# Changing a nanobody against a putative Se/S carrier protein

The target was the putative Se/S carrier protein-like domain-containing protein from Eubacteriales.

Target sequence: MKIQEMYVIVFESTHYAIAAEKLLKQKNYQFDTIPTPREITANCGLSIMFNENLGHIKKDIEESNIKIKGIYEIKKTAKEKKVTEIN

Starting nanobody, numbered sequentially along the chain: QVQLVESGGGSVQAGGSLRLSCAASGTISDFVLIGWFRQAPGKEREGVAALLSLIDYTYYADSVKGRFTVSLDNAKNTVYLQMNSLKPEDTALYYCAATSQWSPITLDASSYSYWGQGTQVTVSA

Co-folded model of the target and the binder:
Amino acid sequence: MKIQEMYVIVFESTHYAIAAEKLLKQKNYQFDTIPTPREITANCGLSIMFNENLGHIKKDIEESNIKIKGIYEIKKTAKEKKVTEIN
Amino acid sequence: QVQLVESGGGSVQAGGSLRLSCAASGTISDFVLIGWFRQAPGKEREGVAALLSLIDYTYYADSVKGRFTVSLDNAKNTVYLQMNSLKPEDTALYYCAATSQWSPITLDASSYSYWGQGTQVTVSA
């Protein structure tokens, strides 16, 4: 398998990012908390990165009223890396 | 088909520095995560550092943070581990590892598919 799809969620504030981290840990999702990649925004912040369960994670975040700025997909192929906002 | 070869190990006094190299026979850009692990005699193998190449982000174990730095030279197909302010407890066999599939447990050996043979680092008091 050569193509790796990864998702990054950017939040409206660090408080929302921390809330999301706690929620995802409580529900045993596989994810990591990272500084928001510069490829997505120059602003400092925390983001959630994962490669599975996009639909479930998105739904749980929305149901908990955690405000996000966007969700981004990072795809790597042999020739390029693409970052695409997905809503 | 992918081979990883570590080099740069040796003996040094506490407070000294060493730079380890991990040369890949395949294309290093095919890997998403490249990590360094170590195993001291009588201890479990532990993750030391990892580079997430997709977004230029690095992970470090608390025990080495601020002292060790991972870097990548794509042109030479080589990952480096710069080890500064070395302590006797850093003495171990150091391994390079890589994977094309990301895992959130980046410092866990089970996340990595390819492994080198290891290079010995010995730090004397």
């Amino acid at each position: 398998m050569k193509i790796q799809e990864m998702y990054v969620i950017v939040f409206e504030s660090t408080h929302y990012a921390i809330a999301a981290e706690k929620l995802l840990k409580q529900k045993n999702y596989q994810f990591d908390t990272i500084p928001t990649p510069r490829e997505i925004t120059a602003n400092c912040g925390l983001s959630i990165m994962f490669n599975e369960n996009l639909g479930h994670i998105k739904k749980d975040i929305e149901e908990s009223n955690i405000k996000i700025k966007g969700i981004y997909e990072i795809k790597k192929t042999a020739k390029e890396k693409k970052v695409t906002e997905i809503n | 088909q992918v081979q990883l070869v570590e080099s740069g190990g040796g003996s040094v006094q506490a407070g000294g520095s060493l730079r380890l190299s991990c040369a890949a026979s395949g294309t290093i850009s095919d890997f998403v995560l490249i990590g360094w692990f170590r195993q001291a005699p009588g201890k479990e193998r532990e993750g030391v550092a990892a580079l997430l190449s997709l977004i230029d982000y690095t992970y470090y174990a608390d025990s080495v943070k601020g002292r060790f730095t991972v870097s990548l030279d794509n042109a030479k197909n080589t990952v480096y581990l710069q080890m500064n302010s070395l302590k006797p407890e850093d003495t171990a066999l150091y391994y390079c590892a890589a994977t094309s599939q990301w895992s959130p447990i980046t410092l866990d050996a089970s996340s990595y598919s390819y492994w080198g043979q290891g290079t010995q680092v010995t730090v004397s008091a």

All structures and effects on binding were computed, reflecting a prediction model's assessment of the interface rather than any measurement.

## Round 1: L to F at position 54, A to P at 109

The binder's L54, in CDR2, lay against target M6 and K76, with a backbone hydrogen bond to K81; A109, in CDR3, had no lasting contact. Predicted binding hardly changed, and the starting design remained the baseline. F54 kept those contacts and added target I74, suggesting room for a larger hydrophobe.

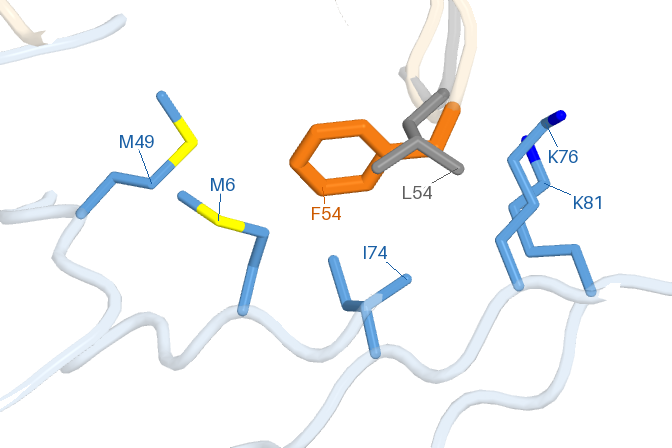
L to F at position 54 (old side chain gray, new orange), with target M6, I74 and K76 in blue. Throughout, dashed lines are the polar contacts of just the one model drawn; the text goes by what most predictions agree on, which may be fewer bonds.

## Round 2: S to D at position 29, V to Y at 32, W to L at 102

In CDR1, S29 made a backbone hydrogen bond to target K76, and V32 touched Q4. CDR3's W102 contacted target M6, D32, M49, F50 and N51. The variant underperformed in silico and could not be placed reliably. Losing the broad indole ring was a plausible cause, though not isolated.

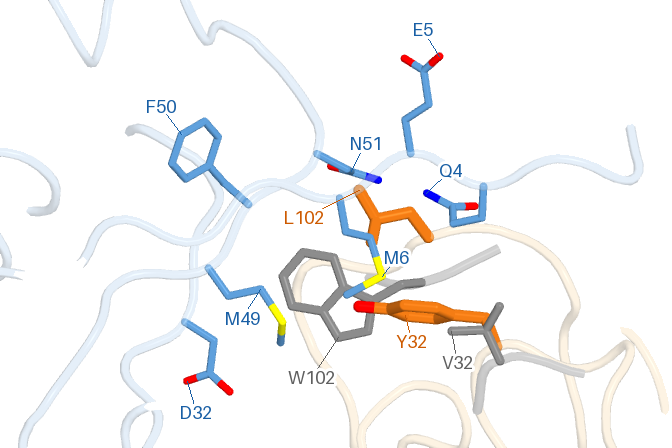
W to L at 102 and V to Y at 32, overlaid on the baseline pose near target Q4, M6 and M49.

## Round 3: D to N at position 30, L to I at 52, Y to W at 59

CDR1's D30 grazed target K2 and K76. In CDR2, L52 rested on target M49, and Y59 hydrogen-bonded to D32. The result was a poorer predicted binder, with a pose too uncertain to explain why.

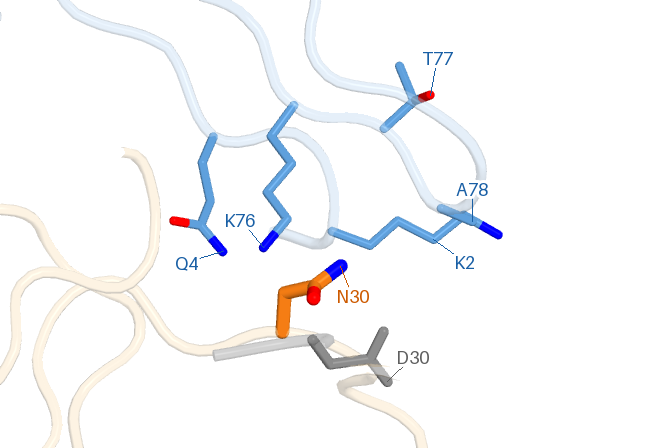
D to N at 30, near target K2 and K76.

## Round 4: I to R at position 55, Q to N at 101, W to N at 102

CDR2's I55 met target P37, while CDR3's Q101 brushed Q4 and W102 covered the M6 and M49 patch. By the model, this variant was far less likely to bind. No dependable pose emerged; making both hydrophobes polar probably sacrificed nonpolar burial.

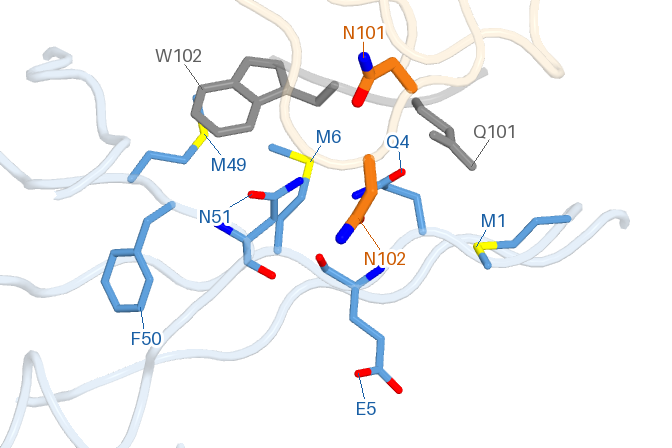
W to N at 102 and Q to N at 101, overlaid on the baseline pose near target Q4, M6 and M49.

## Round 5: V to A at position 32, L to I at 52

The binder's V32 and L52 touched target Q4 and M49, respectively. The variant outperformed in silico and became the baseline. Both replacements kept their partners, while binder L54 gained target Q4, I55 gained M6, and W102 lost D32. The new shapes may have let CDR2 settle closer.

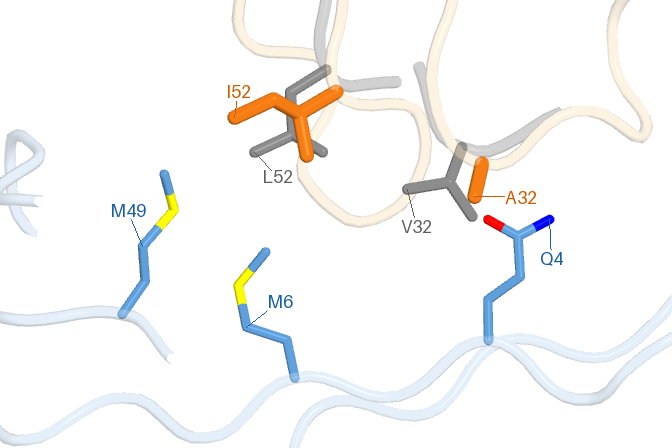
L to I at 52 and V to A at 32, with target Q4, M6 and M49.

## Round 6: S to T at position 53, L to I at 54, A to V at 109

CDR2's S53 skimmed target Q4, K76 and K81, and L54 lay across Q4, E5, M6 and K76; A109 stood clear. This was a poorer predicted binder. I54 traded target Q4 and E5 for I74 and K75, and binder T53 and A32 also lost Q4, perhaps loosening that edge.

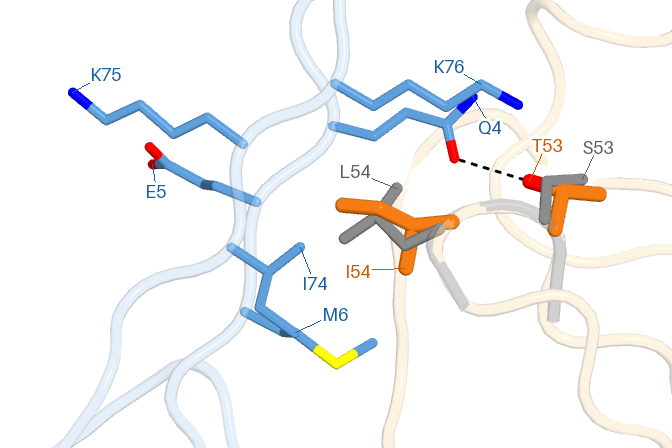
L to I at 54 and S to T at 53, near target Q4, I74 and K76.

## Round 7: L to I at position 54, T to S at 106, D to A at 108

Binder L54 again started on target Q4, E5, M6 and K76. In CDR3, T106 grazed target M49 and D108 had no stable partner. Binding became more likely, by the model, making this the baseline. This time I54 reached target I74 while keeping Q4, and S106 hydrogen-bonded to D32 as Y59's bond there disappeared. Either gain could have helped.

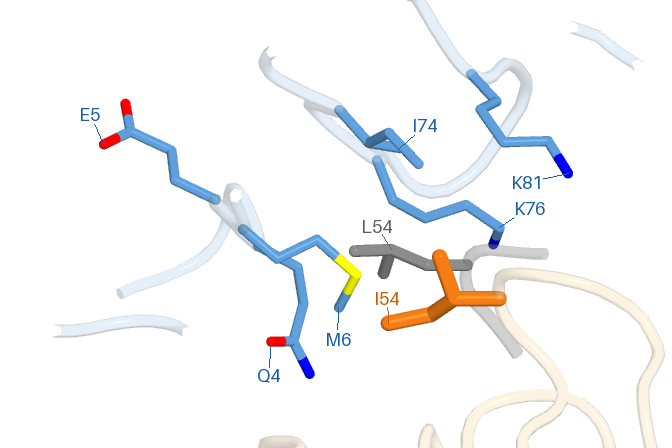
L to I at 54, among target Q4, M6, I74 and K76.

## Round 8: I to M at position 52, S to N at 100, W to S at 102

Binder I52 touched target M49, CDR3's S100 made a backbone hydrogen bond to Q4, and W102 spanned M6, D32 and M49 through N51. The variant underperformed badly in silico and had no trustworthy pose. Serine presumably could not fill the space tryptophan left.

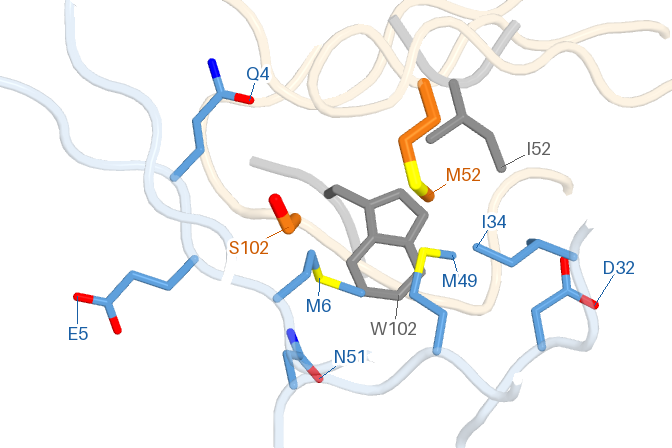
W to S at 102 and I to M at 52, near target M6, D32 and M49.

## Round 9: I to F at position 52, S to N at 100, P to M at 104

CDR3's P104 sat against target Q30 and F31, with I52 on M49 and S100 bonded to Q4. A far poorer predicted binder resulted. The pose moved: F52 added target M6, but N100 lost its bond and M104 lost F31. Extra bulk or the loss of proline's rigidity may have unseated the loops.

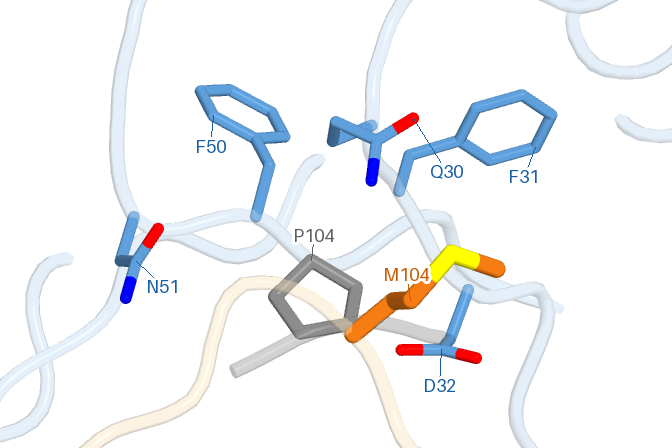
P to M at 104, beside target Q30 and F31.

## Round 10: I to V at position 55, A to V at 109

Binder I55 contacted target I34, P37 and M49; A109 remained unengaged. The variant performed comparably in silico, so the baseline stayed. V55 lost target I34 but held P37 and M49, apparently enough for this hydrophobic site.

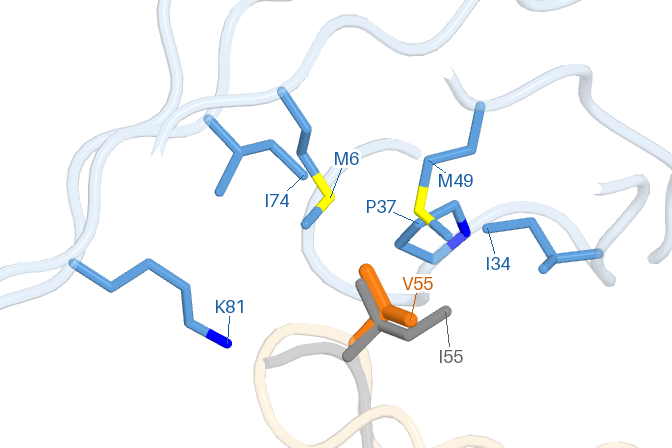
I to V at 55, near target I34, P37 and M49.

## Round 11: Y to V at position 59, P to Q at 104, S to T at 106

Binder Y59 leaned on target D32 and bonded to T33's backbone, P104 met Q30 and F31, and S106 bonded to D32. The model judged this variant less likely to bind. V59 and T106 disengaged, and Q104's new hydrogen bond to the backbone of target F31 seemingly could not compensate.

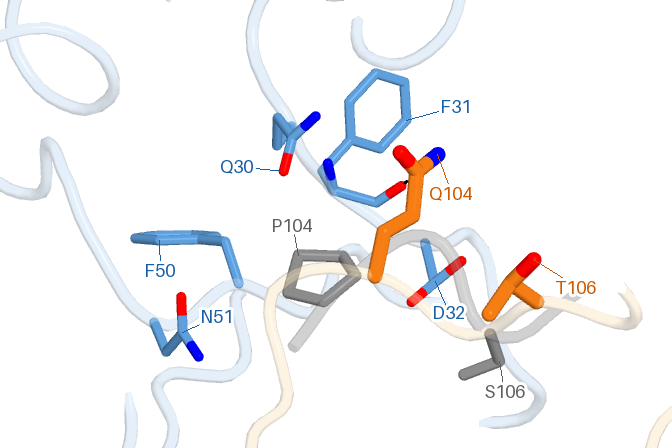
P to Q at 104 and S to T at 106, with target Q30, F31 and D32.

## Round 12: I to V at position 52, Y to F at 57, S to D at 100

CDR2's Y57 rested on target P35 and I52 on M49, while S100 bonded to Q4. In silico, the variant fell far below the baseline. In an altered pose, F57 kept target P35 and D100 formed a salt bridge with K2, but V52 lost M49. That ion pair may have come at the expense of the surrounding fit.

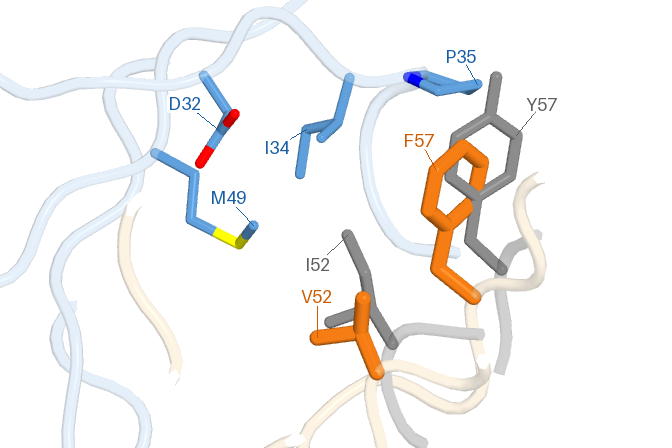
Y to F at 57 and I to V at 52, near target P35 and M49.

## Round 13: Y to G at position 59, Q to F at 101, S to G at 103

Binder Y59 engaged target D32 and T33, Q101 touched Q4, and CDR3's S103 brushed N51. This was a much poorer predicted binder, with no reliable placement. Glycine removed the tyrosine ring and may have left both loops too flexible.

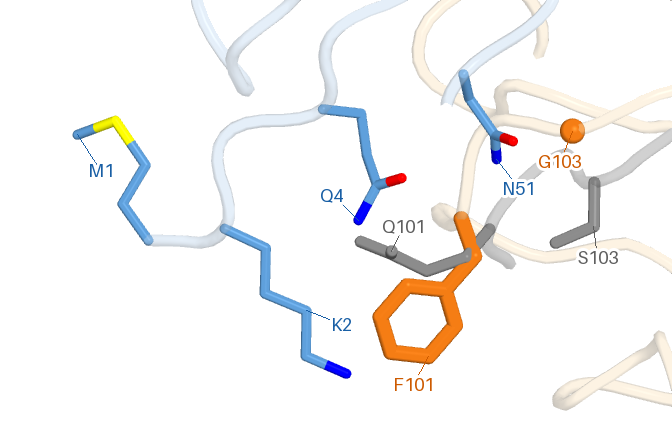
Q to F at 101 and S to G at 103, near target Q4 and N51.

## Round 14: I to V at position 54, S to R at 106

Binder I54 nestled among target Q4, M6, I74 and K76, and S106 bonded to D32. The variant was about as likely to bind, by the model, and was not kept. The pose shifted, with V54 on target M6, M49 and I74 and R106 salt-bridged to D32, perhaps offsetting the M49 contacts that binder I52 and I55 lost.

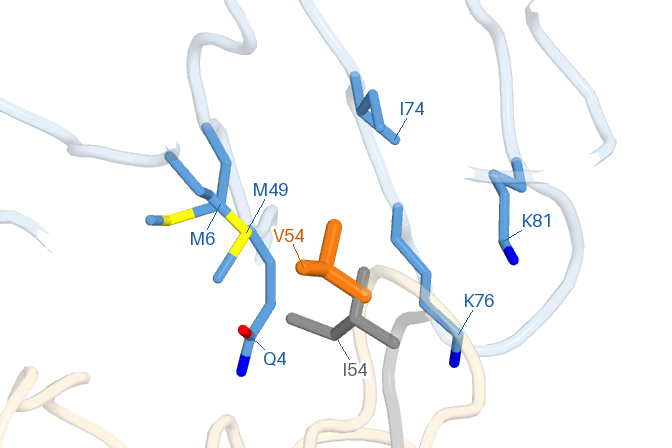
I to V at 54, with target M6, M49 and I74.

## Round 15: I to K at position 54, D to W at 56, I to K at 105

Binder I54 occupied the site at target M6 and I74, CDR2's D56 had no regular partner, and CDR3's I105 skimmed target Q30 through D32. The variant underperformed severely in silico. Its pose was unresolved, but burying K54's charge against nonpolar side chains would probably be costly.

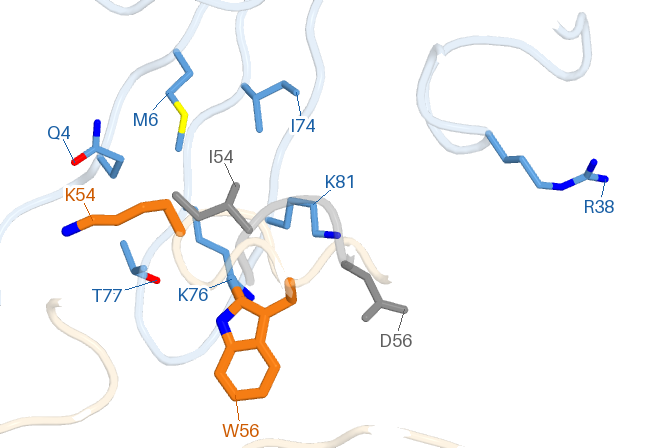
I to K at 54 and D to W at 56, near target M6, I74 and K76.

## Round 16: D to A at position 56, I to M at 105, S to D at 106

Binder D56 was free, I105 lightly touched target Q30 through D32, and S106 bonded to D32. Predicted binding stayed level, leaving the baseline in place. In a shifted pose, D106 disengaged, possibly repelled by target D32, while M105 gained contact and a backbone hydrogen bond there, plausibly compensating.

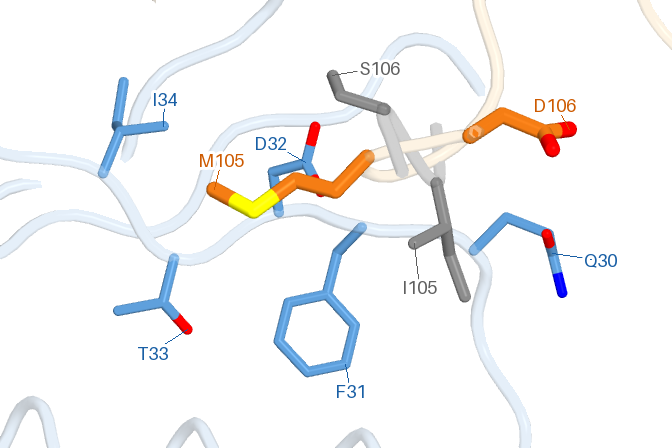
I to M at 105 and S to D at 106, around target D32.

## Round 17: I to T at position 52, S to R at 103, I to N at 105

Binder I52 sat on target M49, while S103 grazed N51 and I105 skirted Q30 through D32. The model found binding less likely. N105 made a backbone hydrogen bond to target D32, but T52 and R103 had no lasting contacts. Small, polar threonine probably suited the methionine poorly.

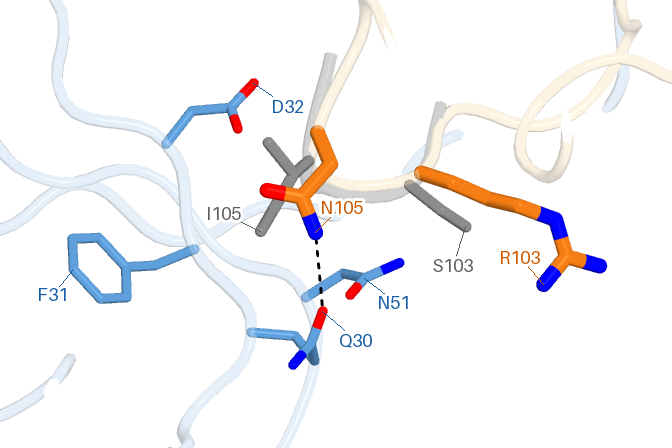
I to N at 105 and S to R at 103, near target D32 and N51.

## Round 18: L to I at position 33, I to V at 55, S to T at 103

CDR1's L33 had no persistent contact, I55 lay on target I34, P37 and M49, and S103 brushed N51. This better predicted binder became the baseline. V55 kept those partners, I33 stayed clear, and T103 grazed target D32. The pose moved, giving binder S29 hydrogen bonds to target Q4 and K76 while S100 and S106 lost backbone bonds. The changed residues' contacts did not explain the gain; repositioning might.

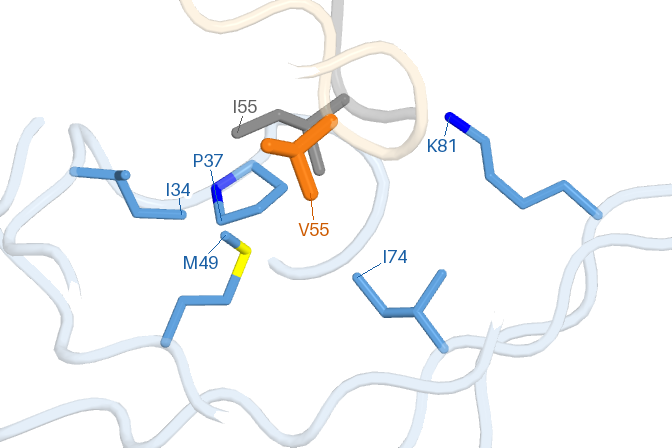
I to V at 55, beside target I34, P37 and M49.

## The final design

The best design came from round 18 and also carried the changes from rounds 5 and 7. It was a far better predicted binder than the start, with a moderately confident modelled interface.

Final sequence: QVQLVESGGGSVQAGGSLRLSCAASGTISDFAIIGWFRQAPGKEREGVAALISIVDYTYYADSVKGRFTVSLDNAKNTVYLQMNSLKPEDTALYYCAATSQWTPISLAASSYSYWGQGTQVTVSA

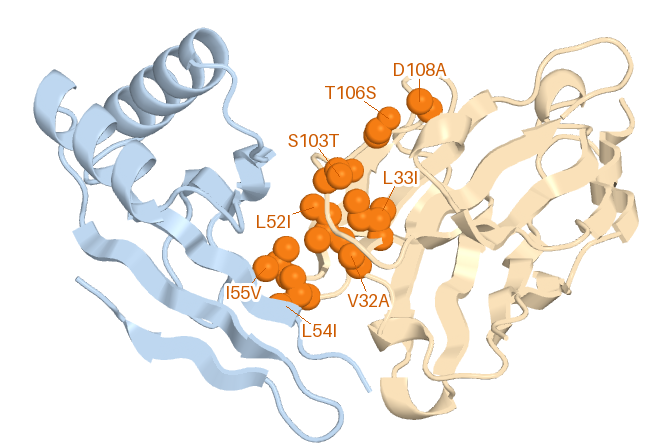
The final complex, target pale blue and binder pale orange, with side chains differing from the start as orange spheres.

## What the predictions favored

The predictions favored hydrophobic cover over the target's M6, I34, M49 and I74, although changes always came in groups, so individual preferences remained inferences. The binder's W102 made the broadest contact, and every variant lacking it underperformed. In CDR2, the favored set was isoleucine at 52 against target M49, a hydrophobe at 54 against M6 and I74, valine or isoleucine at 55 against P37, and tyrosine at 57 against P35.

Around that core, binder P104 fitted target Q30 and F31, S29 bonded to Q4 and K76, and position 105 or 106 could supply a hydrogen bond to D32. The predictions argued against positive charge at binder positions 54 and 55, smaller or bulkier residues at 52, and replacing Y59, S100, W102 or P104.